Reshaping a nanobody against an anti-sigma factor antagonist

The surface covered by the binder was a helical face of an anti-sigma factor antagonist from Planctomycetota, where leucines and aromatic rings lay among polar and charged side chains. The binder was a nanobody of 115 residues, with three loops, CDR1 to CDR3, supported by a framework. Binding was never measured; all structures and outcomes here were computed predictions.

Target sequence: MSDAFRIERHGDVAVVVPSSEVESLQWELIEEAADLVVAPISQMEVPMVVIDLSEVEFFGSVFLSLLLRTWKSVYQQGGTMVLCGVSQRARELLKLTALDTLWAIYETREEAMQVLQAD

Starting nanobody: EVQLVESGGGLVQAGESLRLSCAASGSFSRIYLMGWYRQPPGKQREGVAAILLSGLTMYAESVKGRFAISKANAKNTVYLQMNSLRPEDTAVYYCKVEDTLGDYWGQGTQVTVSS

The predicted pose of the binder on its target:
């Protein structure tokens, strides 16, 4: 589980990089997975988060619920969460669930970082 | 203002079935998940089953094939059909509603499966 996510800090922005392990995430592990992602973000004052999905080809409902939980935490802290590197298969799931209206999606991490970084 | 009304728990024999229900009422912004968690004796609370707004379902591996989650077309009511119950399914079962503005929990209902 600890290898499923990498969190990189770039100034005021946290970049979360899920590995392909999230493609088979089991629901009974959802609380453990959420602790790995949400706990570090909850320590930020106004979290600016990029979810970089470039290593993920597809994901199921369990990972989708994790994204929603993470977004809600960020939103409640007054922050912003965006996605990048989203595969065609993942985009189709987001459209089918109407969650593509919740999050801005950028093609690359560089684009997402530029939007979130303010001086 | 938000109210979750649970029903269906009880004492049953191994192999029998129970159906839990949870009716949610009150002011919600946008419910995106309804589901069930359970807390077995002496253990941490764990996810059992959940259903997203879209109808996509999630199950703990230990209950796949035995439990089925569904929601009423009327809205804001979620059901958990529990078949082929085992003693290890004994726990307090909690309904959860995740809304964009808040998380809400039921009071819990006891399910006891005797061998």
């Amino acid at each position: 589980m600890s290898d499923a996510f990498r969190i990189e800090r770039h100034g005021d922005v946290a970049v979360v990089v899920p590995s392909s392990e999230v493609e088979s995430l089991q629901w009974e592990l959802i609380e453990e997975a959420a602790d790995l992602v949400v706990a570090p973000i909850s320590q930020m004052e106004v979290p600016m988060v990029v979810i970089d999905l470039s290593e993920v080809e597809f994901f199921g409902s369990v990972f989708l619920s994790l994204l929603l939980r993470t977004w809600k935490s960020v939103y409640q802290q007054g922050g912003t969460m965006v996605l990048c590197g989203v595969s065609q298969r993942a985009r189709e799931l987001l459209k089918l669930t109407a969650l593509d209206t919740l999050w801005a999606i950028y093609e690359t991490r560089e684009e997402a970082m530029q939007v979130l970084q303010a001086d | 203002e938000v109210q979750l009304v649970e029903s269906g728990g009880g004492l049953v024999q191994a192999g029998e079935s129970l159906r839990l229900s949870c009716a949610a009422s009150g002011s919600f912004s946008r419910i995106y998940l309804m589901g069930w968690y359970r807390q077995p004796p002496g253990k941490q609370r764990e996810g059992v089953a959940a259903i997203l707004l879209s109808g996509l379902t999630m199950y703990a591996e230990s209950v796949k094939g035995r439990f089925a989650i569904s929601k009423a077309n009327a809205k804001n009511t979620v059901y958990l059909q529990m078949n082929s119950l085992r003693p290890e399914d004994t726990a307090v079962y909690y309904c959860k509603v995740e809304d964009t503005l808040g998380d809400y929990w039921g009071q819990g209902t006891q399910v006891t499966v005797s061998s």

Residues were numbered sequentially along each chain, not by an antibody scheme. In the starting model, binder Y37, A50 and M58 gathered around target W27, while binder E98 and D103 formed salt bridges with target R69 and K72, respectively. Each mutant was made from the best design so far.

The first mutant changed Y to T at position 32 in CDR1 and D to E at position 103 in CDR3. Y32 had rested on target L68 and hydrogen-bonded to target K72, the partner of D103. The pair was predicted to worsen binding and was dropped. The model could not place this mutant reliably, so no contacts were available to explain the loss.

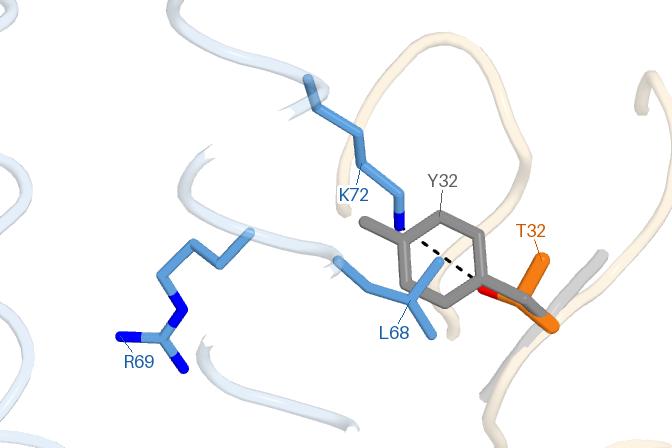
Y to T at position 32, with the old side chain gray, the new one orange, and target L68, R69 and K72 blue. These views use one predicted model apiece and draw its polar contacts as dashes; the discussion ignores those that don't recur across predictions.

The second mutant changed R to Y at position 30 in CDR1, where arginine had only grazed target A98, T101 and L102. When assessed, it was predicted to outperform the start by a wide margin, and it became the best design so far. Y30 lay against target W71, and binder T100 and L101 gained backbone hydrogen bonds to target Q76. An aromatic ring probably suited the tryptophan surface better than a flexible, charged chain.

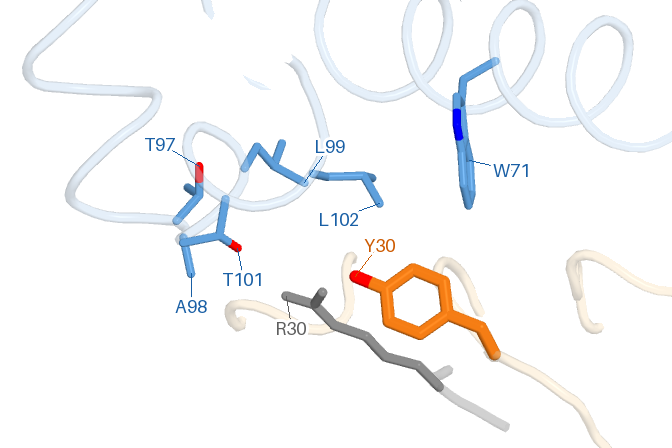
R to Y at position 30, near target W71, A98, T101 and L102.

Next came Y to M at position 32 and T to N at position 57 in CDR2. Y32 had contacted target L68 and K72, and T57 had made a backbone hydrogen bond to target S61. The modelled complex was less tight than that of the best design so far, and neither change was kept. N57 preserved the backbone bond. M32 touched target L68, W71 and K72 but lacked the hydrogen bond to K72. Losing the rigid ring may have mattered, although the changes were not separated.

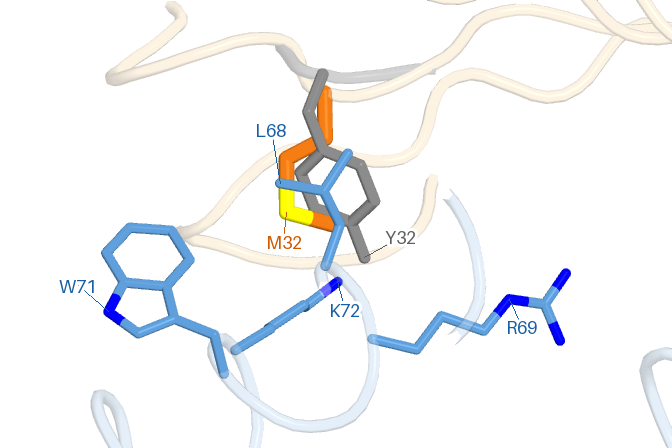
Y to M at position 32, near target L68, W71 and K72.

Another mutant changed L to Y at position 52 in CDR2, where leucine had sat against target L64 and S65. This was expected to weaken binding and was set aside. Y52 hydrogen-bonded to the backbone of target S61 and S65, but binder Y37 lost its bonds to target E31 and R69, and binder A60 left target E28. The larger ring may have shifted the way the nanobody sat.

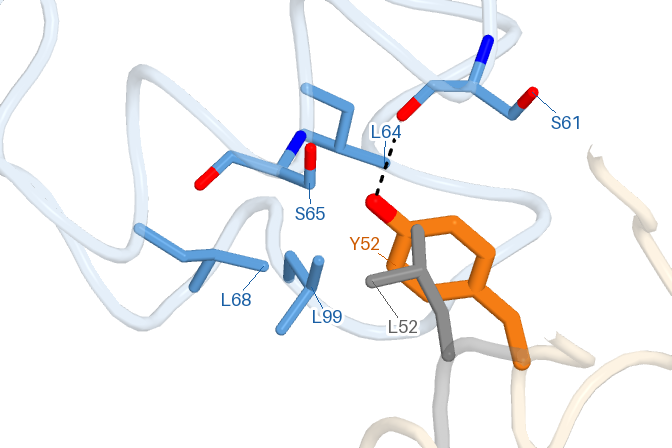
L to Y at position 52, near target S61, L64 and S65.

Y to L at position 32 was then paired with T to A at position 100 in CDR3. Y32 had covered target L68 and K72, while T100 had touched target W71 and made a backbone hydrogen bond to target Q76. In the prediction, this binder fell far short of the best design so far. L32 touched target W71 and K72 but no longer L68, and A100 stayed on W71. Both positions lost their hydrogen bonds, so either change could have contributed.

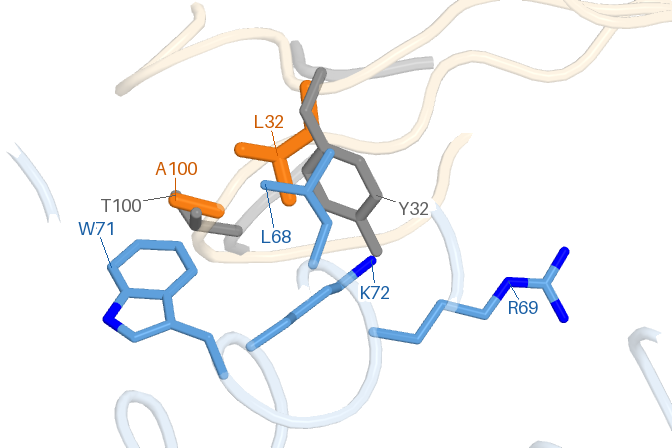
Y to L at position 32 and T to A at position 100, near target L68, W71 and K72.

The sixth mutant combined S to T at position 54 in CDR2 with T to P at position 100. The old residues had leaned on target T97 and W71, respectively. The complex was computed to be much less tight, and both changes were discarded. T54 still met target T97, while P100 kept the backbone bond to target Q76 but lost W71. Proline may have constrained the loop unfavorably, though a cost from T54 could not be excluded.

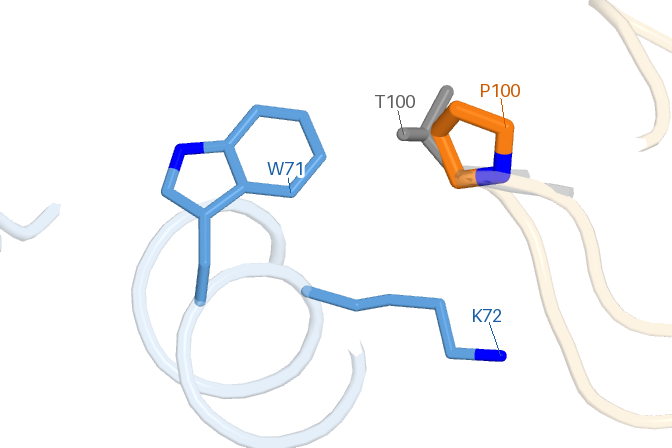
T to P at position 100, near target W71 and K72.

Two CDR2 changes followed, S to G at position 54 and Y to L at position 59. S54 had contacted target T97, and Y59 had only brushed target W27 and E28. Together they were predicted to improve binding, and both were carried forward. Neither new residue made much contact. However, binder L53 now reached target L99, and binder L56 moved from target S61 to L93, although binder Y37 lost its hydrogen bonds. Glycine's small size and backbone freedom may have let the neighboring leucines settle onto hydrophobic surface.

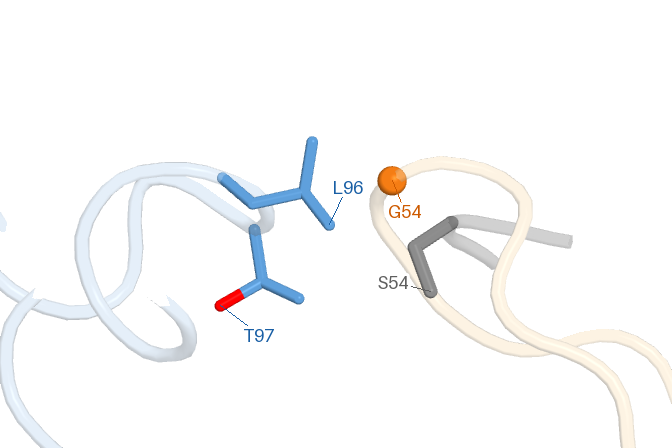
S to G at position 54, near target L96 and T97.

The eighth mutant changed L to D at position 101 in CDR3, where leucine had scarcely reached target Q76. It was predicted to underperform the best design so far, so leucine stayed. D101 made a backbone hydrogen bond to target Q76, and contacts appeared with target W27 and E31. Yet binder Y30 came away from target W71, as did binder L56 from target L93. These hydrophobic losses probably outweighed the gains.

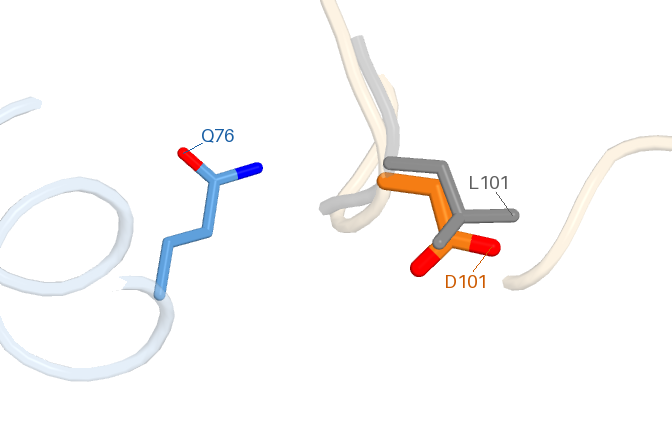
L to D at position 101, near target Q76.

L to P at position 53 in CDR2 was next combined with T to A at position 100. L53 had lain on target L99, and T100 had contacted target W71 and Q76. The modelled complex was tighter than that of the best design so far, and both changes were adopted. P53 met target L68, while A100 fitted against target W71 and Y75 and kept the backbone bond to Q76. Target K72 gained a backbone bond from binder G102 and lost its hydrogen bond to binder Y32. Proline may have steadied CDR2, but the credit could not be divided. Since alanine was tolerated here, its earlier partner, L32, became the likelier cause of that mutant's decline.

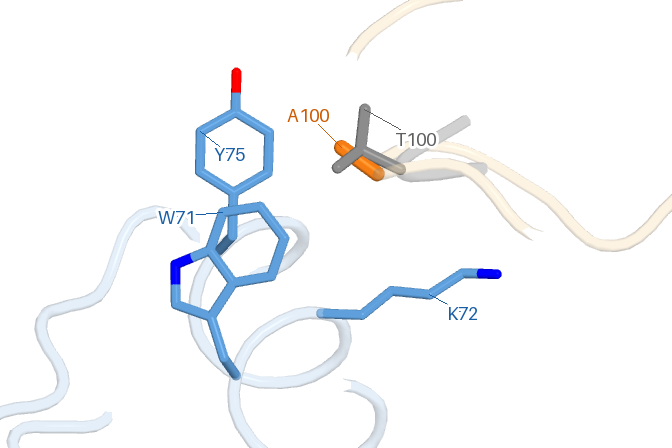
T to A at position 100, near target W71, K72 and Y75.

The tenth mutant changed L to V at position 101, which by now made a backbone hydrogen bond to target Q76. Predicted binding was essentially unaltered, and leucine was retained. V101 kept that bond, as a main-chain contact often will. Binder E98 lost its salt bridge and binder A100 its backbone bond, with no evident cost.

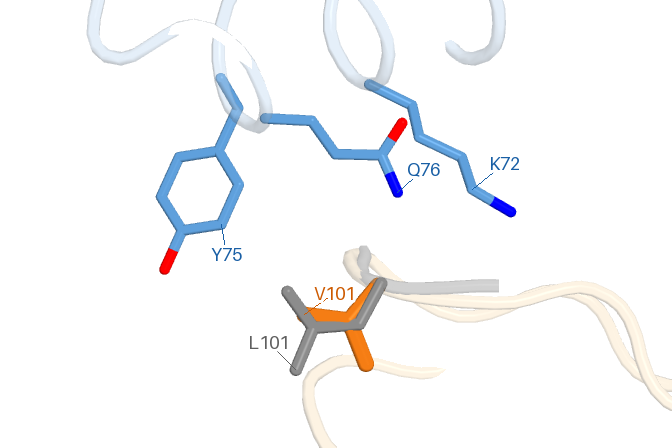
L to V at position 101, near target K72, Y75 and Q76.

Then came L to R at position 59 and D to W at position 99 in CDR3. L59 had lain at the fringe of target W27, and D99 had made a backbone hydrogen bond to target K72. This binder was predicted to perform far below the best design so far. R59 remained peripheral, while the backbone bonds from binder positions 99, 101 and 102 disappeared. That pattern suggested that the bulky tryptophan had disturbed CDR3, although arginine was not tested alone.

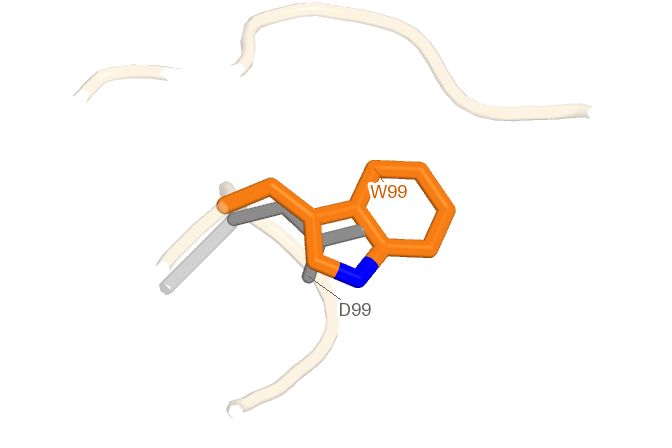
D to W at position 99, with no target residue close enough to be drawn.

The twelfth mutant changed L to Y at position 59, restoring the original residue where leucine had hardly touched target W27. The complex was expected to be about as tight as before, and L59 stayed. Tyrosine made equally little contact, and binder A100 lost its backbone bond to target Q76. The reversal pointed to G54 as the source of the earlier gain from changing positions 54 and 59.

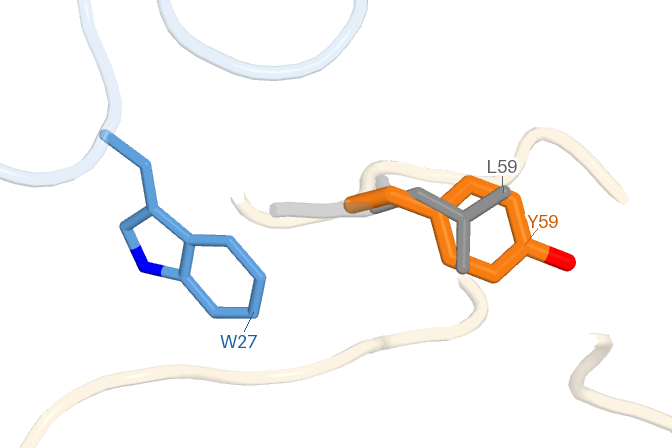
L to Y at position 59, near target W27.

G to Y at position 54 was tried with L to M at position 56 in CDR2. G54 had skirted target L96 and T97, and L56 had rested on target L93 and T97. The pair lowered predicted binding and was not kept. Y54 covered target L96 and T97, and M56 touched target S61, L64 and L93, but binder E98 and A100 lost their polar links. Similar losses had been harmless with V101, so the contacts did not readily explain the result.

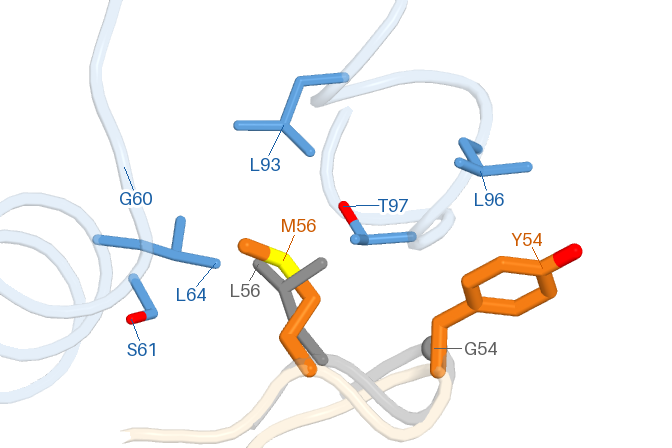
G to Y at position 54 and L to M at position 56, near target S61, L64, L93, L96 and T97.

The next mutant changed only Y to D at position 32, removing the ring that lay across target L68 and K72. It was predicted to trail the best design so far by a wide margin, and no reliable placement emerged. A negative charge might have seemed suited to the nearby lysine, but the site probably needed a broad side chain to cover the leucine and the lysine's hydrocarbon stem.

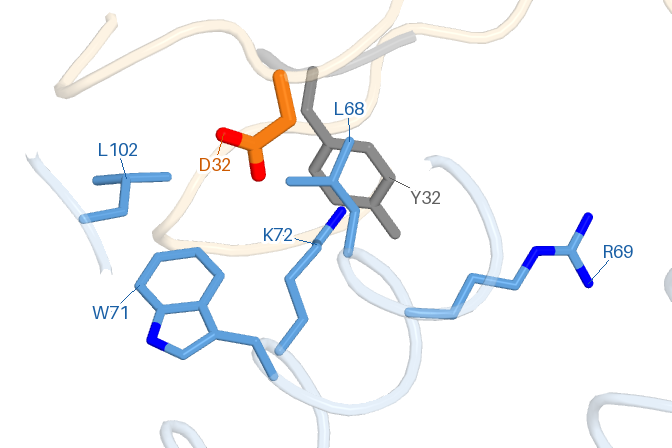
Y to D at position 32, near target L68, R69, W71 and K72.

Y to N at position 32 was then joined with E to D at position 98 in CDR3. Y32 had spanned target L68 and K72, and E98 had paired with target R69. The computed complex was far weaker, and the changes were dropped. N32 retained only target L68, D98 switched its salt bridge to target K72, and binder Y37 left target W27. Despite new contacts with target Y75 and L102, the shorter side chains may have drawn the binder into a poorer position.

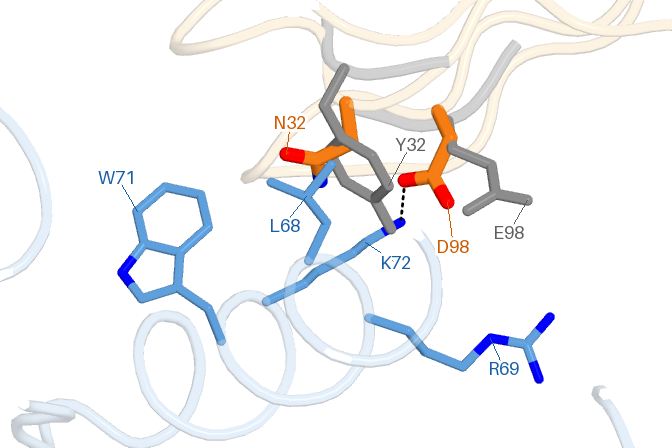
Y to N at position 32 and E to D at position 98, near target L68, R69 and K72.

The sixteenth mutant changed L to T at position 52 and M to S at position 58, both in CDR2. L52 had contacted target S61 and S65, and M58 had stretched across target W27, S61 and V62. The pair was predicted to worsen binding greatly and was rejected. The model found no dependable arrangement for the complex. Two small polar residues probably could not fill the space left by the hydrophobic ones.

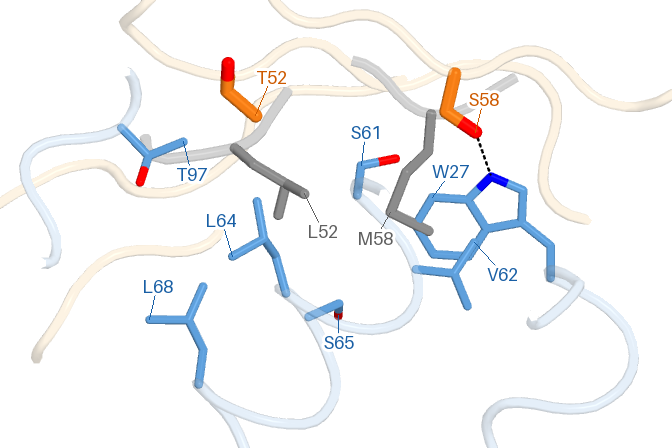
L to T at position 52 and M to S at position 58, near target W27, S61, V62 and S65.

Another mutant combined L to V at position 56 with L to Y at position 59. L56 had touched target L93 and T97, whereas L59 had only grazed target W27. It was predicted to perform like the best design so far, which was retained. V56 met target S61 instead, Y59 stayed peripheral, and binder L52 gained target L64, perhaps offsetting valine's shorter reach.

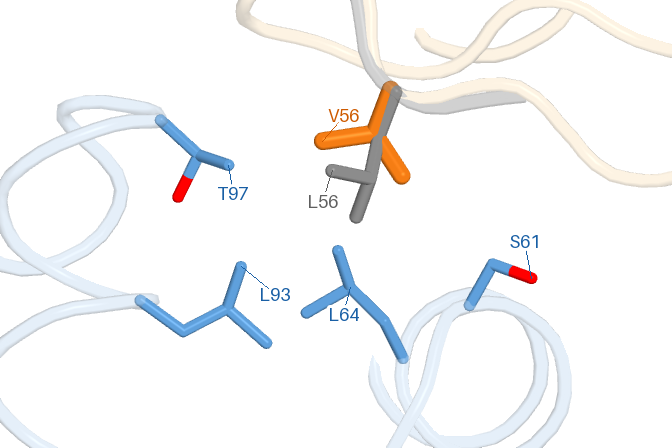
L to V at position 56, near target S61, L64, L93 and T97.

The best design overall was the ninth mutant, which carried Y30, P53, G54, L59 and A100. Its interface was modelled with confidence, and it was predicted to bind far better than the start.

Final nanobody: EVQLVESGGGLVQAGESLRLSCAASGSFSYIYLMGWYRQPPGKQREGVAAILPGGLTMLAESVKGRFAISKANAKNTVYLQMNSLRPEDTAVYYCKVEDALGDYWGQGTQVTVSS

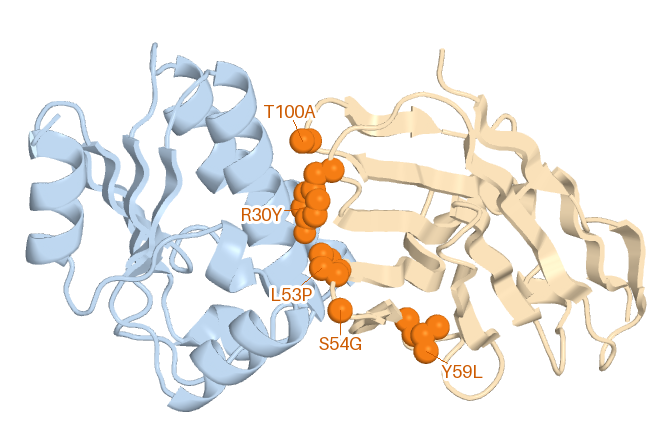
The final complex, with the target pale blue, the binder pale orange, and side chains that differ from the start as orange spheres.

For this target, the predictions favored two tyrosines in CDR1, Y30 against target W71 and Y32 across target L68 and K72. In CDR2 they favored medium-sized hydrophobic side chains at positions 52, 56 and 58, with binder Y37, A50 and M58 around target W27. Glycine appeared to suit binder position 54, while position 59 accepted leucine or tyrosine. Binder P53 and A100 were favored as a pair, meeting target L68 on one side and W71 and Y75 on the other. The preferred CDR3 made backbone hydrogen bonds to target K72 and Q76, with acidic binder residues at 98 and 103 facing target R69 and K72.

The predictions disfavored every mutant that replaced binder Y32, as well as tyrosine at binder position 52 and aspartate at 101. On the weaker evidence of paired changes, they also argued against small polar residues at 52 and 58, bulky rings at 54 and 99, and proline at 100. Extra contacts tended not to help when they came at the expense of the existing aromatic and hydrophobic fit.